User: How can a binder grip a site where oily side chains lie among charges of both signs? My target is a DUF4440 domain-containing protein from Bacteroidota, and the design is a 63-residue minibinder.

Target: MKKLLIATFLLCASLQVNAQEKYMKNVAETEAVSKNVMQLFTKGDISESFDLITPYWPLPYNEIEALEEKTLKYVNIIEQRFGKSIGFLRVKRETIKDIAIRETYIIRHKFHAMRVIFTYYKSDEGWLINSFKWDDSFTDEFKED

Starting binder: MTDQEAKELIDRMSMGVWIPVDEALEEAKEYMRENPGKDDREAILEFLDIYLDKKFYEKYGYR

Co-folded model of the target and the binder:
Amino acid sequence: MKKLLIATFLLCASLQVNAQEKYMKNVAETEAVSKNVMQLFTKGDISESFDLITPYWPLPYNEIEALEEKTLKYVNIIEQRFGKSIGFLRVKRETIKDIAIRETYIIRHKFHAMRVIFTYYKSDEGWLINSFKWDDSFTDEFKED
Amino acid sequence: MTDQEAKELIDRMSMGVWIPVDEALEEAKEYMRENPGKDDREAILEFLDIYLDKKFYEKYGYR
């Protein structure tokens, strides 16, 4: 076996490390992805939720992994301090014509709430994740009333 | 890398708590000056790893 200096070196040198491997075919698939991610995320299955979105998300793997690592750490602290998630709801859905969708969700905890935002973009070949983000700014949703 | 590109990276890679992106950009630039020769994107990601932990723990950490 060649000491695989070959395998190690060539892989490091040759590739754009973009995670995206597939497209969502239509709007219904984007809605299914959002719902499935929210179900996993709310159960505390963070790694599984990131595994579900990663194939649709044109970012380098190392950036997605960094987001996942931070999310695992931070959600664990939130749950220790404010209780496990007790449910979620979609509070807003916005569109740009037929080429972009943004969905805003709230995850409820016993003493706190978190906001999760999905943004999808329609390329010529299908729908992609443009952004997936969560934060503690759920009160920003009041200002759109 | 332009300031706008750096702000977009900082914003995209921020999760958990709100951060002041303009201030974070200025701190990221200081980090890059202190680490000359490092790729701009890599330096920003390293800076954010430290900065986000600091901001999140200031707000939610109590151990």

Expert: It has to cover nonpolar target residues such as L67, Y74 and I78 while leaving the charges access to partners or water. All structures and binding effects here are computed predictions, not measurements. Each variant is compared with the parent, the best design so far, and only improvements carry forward.

User: Binder L9, in the first helix, grazes target E63. What does L9Y do to the strength of the complex?

Expert: Nothing notable is predicted. The tyrosine lies against target E63 and hydrogen-bonds to it, perhaps merely replacing bonds to water.

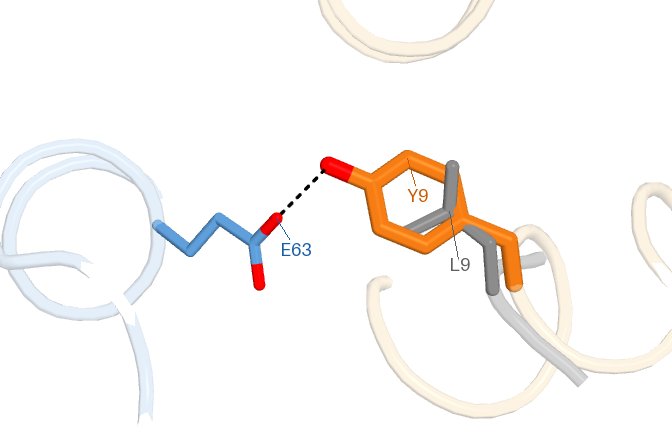
L9Y beside target E63, with the old side chain gray, the new one orange and target residues blue. In every panel, a dashed line is a polar contact in that particular model; the text counts only contacts that most of the models share.

User: Binder D11 forms a salt bridge with target K133. Binder D53, in the third helix, pairs with target K70 and K73 and hydrogen-bonds to Y74. Does D11N+D53T compromise binding?

Expert: Yes, predicted binding falls sharply. Binder N11 still hydrogen-bonds to target K133, but T53 hardly reaches the target. Lost salt bridges probably matter, though this variant cannot separate the edits.

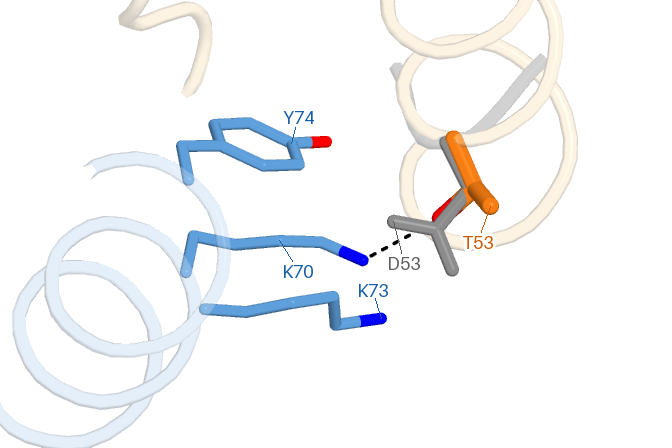
D53T with target K70, K73 and Y74.

User: Binder G16, in a loop, bonds backbone to backbone with target W134 and D136, while binder F56 covers target Y74, I77 and I78. Would G16F+F56M be a gain or a loss?

Expert: A predicted loss. The new ring meets target Y74, W134 and D135 without those backbone bonds, and methionine keeps only Y74. Either disrupted backbone pairing or reduced nonpolar cover could explain it.

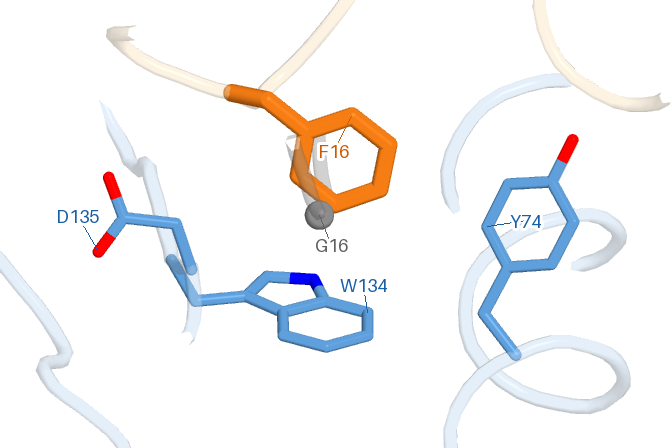
G16F with target Y74, W134 and D135, the old binder overlaid on the new pose.

User: Binder V17 skims target D136, and binder R41 pairs with target E63. If V17A+R41F were built, would it beat the parent?

Expert: Probably not; it is expected to fall short. Alanine makes little contact, and phenylalanine rests on target N62 and E63 without a salt bridge. The binder also shifts, losing a backbone bond to target D136, so the cause may be spread out.

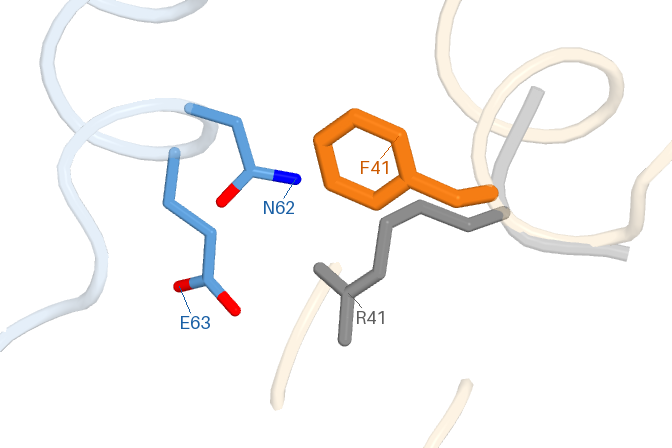
R41F with target N62 and E63, the old binder overlaid on the new pose.

User: Binder S14 has a backbone hydrogen bond with target K133, and binder D53 holds target K70, K73 and Y74. Does S14N+D53S weaken or strengthen the grip?

Expert: It greatly weakens the modelled grip. Asparagine only brushes target K133. Serine hydrogen-bonds to target K73 and Y74, but neutral bonds may be poor substitutes for a carboxylate between lysines.

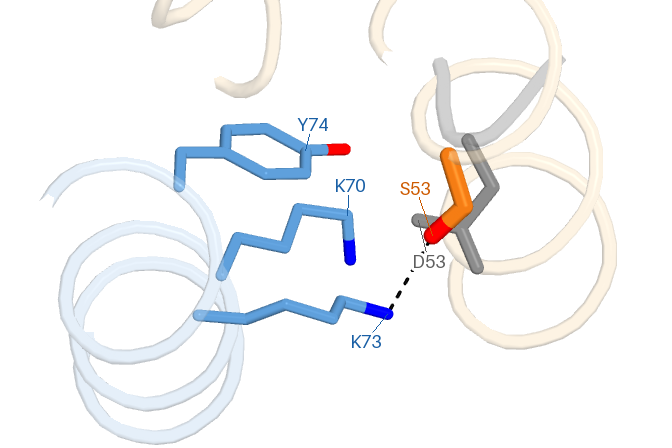
D53S with target K70, K73 and Y74.

User: Binder R12 touches target L59 and pairs with E63, while binder D49 pairs with target K70. What does R12K+D49L do to the complex?

Expert: It is predicted to weaken it. The lysine only skirts the target strand from N130 to K133, and leucine leans on target A66 and K70. Both salt bridges disappear, and either loss could contribute.

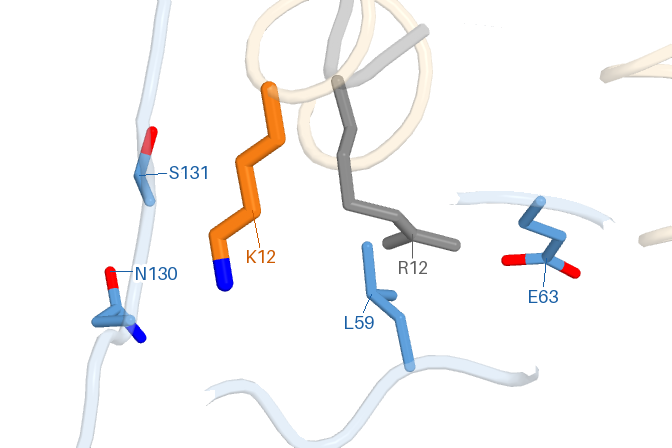
R12K with target L59, E63, N130 and S131.

User: Binder W18, in the loop, makes faint contact with target D136 and S137. Does W18K compromise binding?

Expert: No, it is a predicted improvement and becomes the parent. Lysine sits against target S137 and forms a salt bridge with D140, despite the like charge of target R115 nearby. The gain could come from that pairing or from removing a bulky, underused ring.

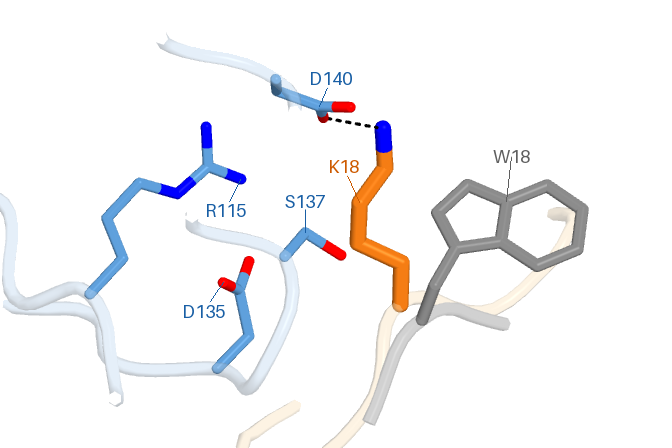
W18K with target R115, D135, S137 and D140.

User: Binder L52 and K59 make backbone hydrogen bonds with target Y74 and R81 respectively, and the lysine also pairs with target D136. Would L52F+K59N be a gain or a loss?

Expert: A large computed loss. Phenylalanine adds packing against target Y74, but asparagine finds no lasting partner. Abandoning target D136 and R81 is a plausible cause, though the added bulk may also hurt.

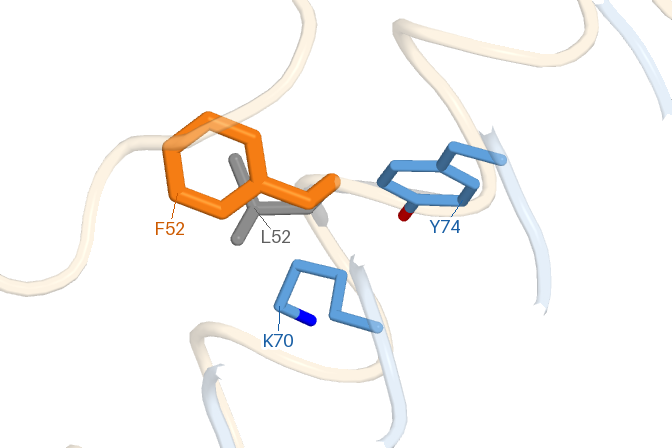
L52F with target K70 and Y74.

User: Binder D11 has both a salt bridge and a backbone hydrogen bond with target K133. Would D11N alone beat the parent?

Expert: Probably not; they are predicted to be even. The backbone bond survives, and the salt bridge seems dispensable. That points to D53T as the damaging edit in D11N+D53T, although the parent differs slightly.

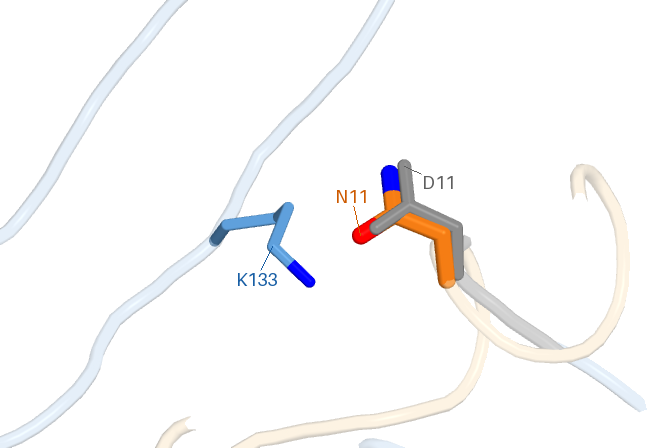
D11N with target K133.

User: Binder K18 touches target S137 and pairs with D140, near R115. Does K18L weaken or strengthen the grip?

Expert: Neither, the modelled grip is essentially unchanged. Leucine nestles against target D135 and S137. Packing and relief from repulsion may offset the lost salt bridge, or shedding tryptophan may have been the main benefit earlier.

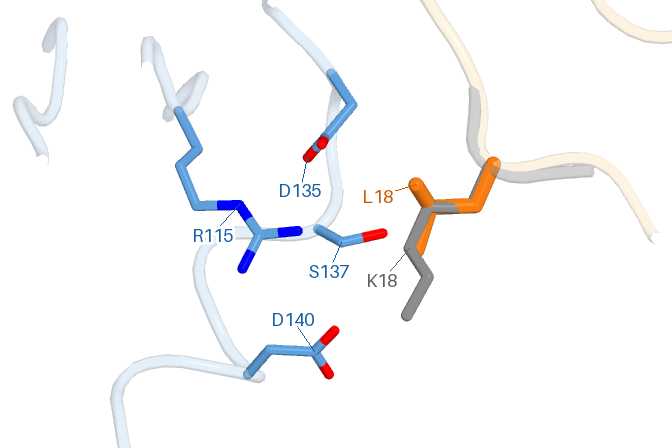
K18L with target R115, D135, S137 and D140.

User: Binder R12 contacts target L59 and E63, and binder K59 contacts target R81 and D136. What does R12L+K59H do to the complex?

Expert: It is predicted to strengthen it, so both edits join the parent. Leucine fits against target L59 and S131, while histidine both touches and hydrogen-bonds to target D136. Binder L45 now reaches target E63, though binder G16 loses its bond to target D136. Closer packing may outweigh the lost salt bridges, but neither edit can take sole credit.

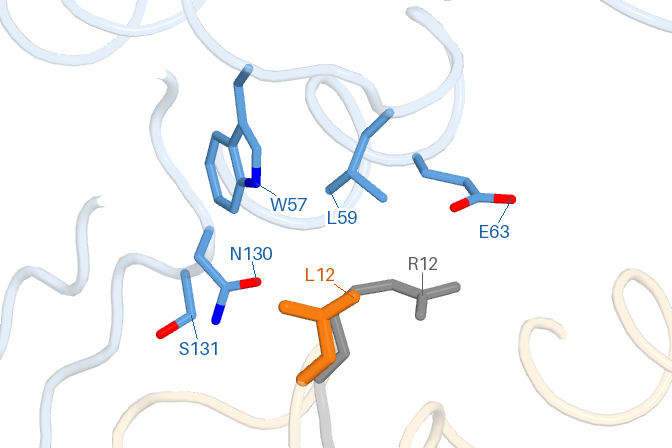
R12L with target W57, L59, E63, N130 and S131.

User: Binder D53 engages target K70, K73 and Y74, and binder F56 lies across target Y74, I77 and I78. Does D53N+F56L compromise binding?

Expert: Yes, severely, in the prediction. Asparagine scarcely engages the target, and leucine meets target K70 and Y74 but neither isoleucine. Binder Y57 also lets go of target I77. Losing charge and aromatic cover together probably undermines this stretch of helix.

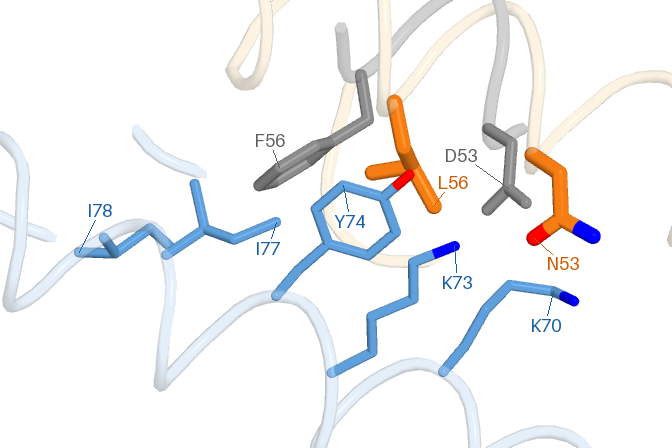
D53N+F56L with target K70, K73, Y74, I77 and I78.

User: Binder L12 rests on target L59 and S131, and binder L52 has its backbone bond with target Y74. Would L12E+L52W be a gain or a loss?

Expert: A large predicted loss. Glutamate still touches target L59 but brings negative charge near E63. Tryptophan spreads over target L67, K70 and Y74 without the backbone bond. Repulsion, excess bulk or both could be responsible.

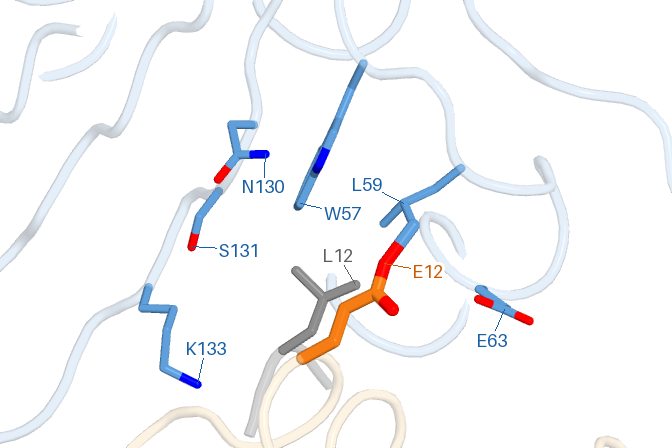
L12E with target W57, L59, E63, N130, S131 and K133.

User: Binder M15 reaches from the loop to target F50, L67, F132 and W134, while binder L52 bonds to target Y74. Would M15V+L52N beat the parent?

Expert: Most likely, yes; predicted binding improves, making this the parent. Valine contacts target L67, K70, Y74 and W134, and asparagine settles against K70 and Y74. The pair may fit that target helix better, but the contacts do not clearly explain the gain.

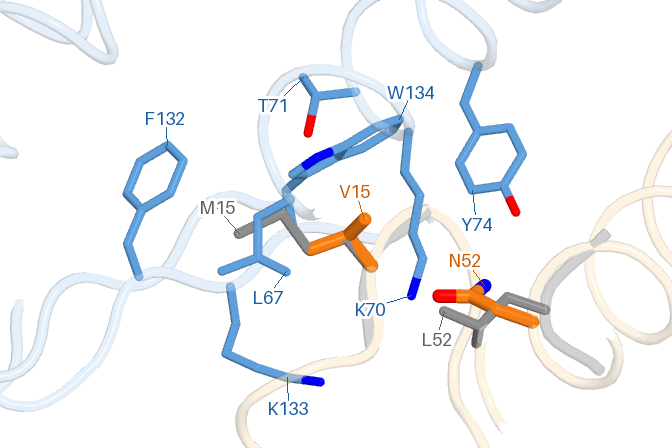
M15V+L52N with target L67, K70, T71, Y74, F132, K133 and W134.

User: Binder S14 hydrogen-bonds to target K133, and binder L45 touches target E63. Does S14T+L45F weaken or strengthen the grip?

Expert: Neither, by the computation. Threonine preserves the hydrogen bonds and phenylalanine adds contact with target A66, while binder D11 loses its salt bridge. Both positions seem to tolerate the extra size.

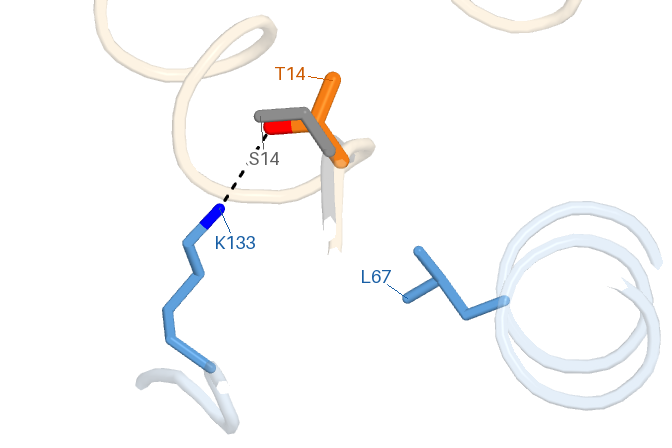
S14T with target L67 and K133.

User: Binder D49 forms a salt bridge with target K70. What does D49L alone do to the complex?

Expert: Nothing notable is expected, although leucine only grazes target K70. This hints that R12K drove the loss in R12K+D49L, but the parent has changed enough to leave doubt.

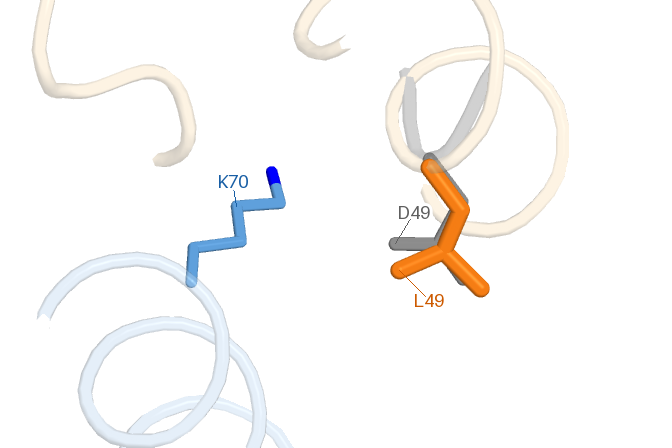
D49L with target K70.

User: Which design is best overall, and what does this target want?

Expert: The best carries R12L+M15V+W18K+L52N+K59H. Its predicted binding is far better than the starting binder's, with a confidently modelled interface.

Final binder: MTDQEAKELIDLMSVGVKIPVDEALEEAKEYMRENPGKDDREAILEFLDIYNDKKFYEHYGYR

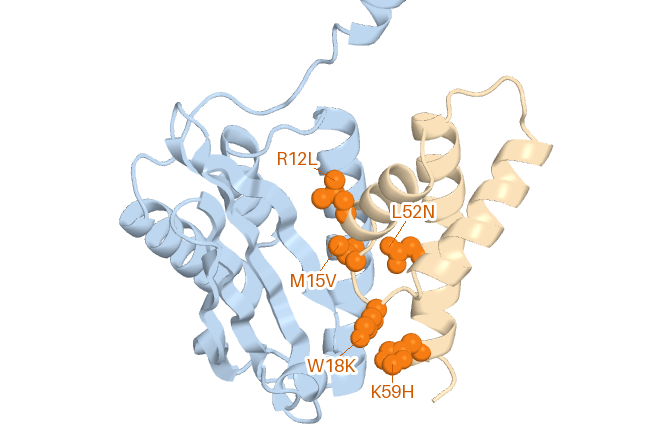
The final complex, with the target pale blue, the binder pale orange and side chains changed from the start as orange spheres.

On the binder's third helix, the predictions favor a carboxylate at D53 beside target K73 and Y74, and aromatic F56, Y57 and Y60 over the target patch of Y74, I77, I78 and F82. Every variant replacing binder D53 or F56 fares worse, though each includes a second edit. In the binder's loop, they favor a small hydroxyl side chain at 14 for target K133, G16 for backbone pairing with target W134, and lysine or leucine over tryptophan at 18.

They also favor two pairs on the binder: nonpolar L12 with hydrogen-bonding H59, and compact V15 with N52. The charges of binder D11 and D49 each appear optional. Paired edits suggest avoiding an acid at binder position 12, large rings at 16 or 52, loss of arginine at 41, and a side chain at 59 that cannot reach target D136.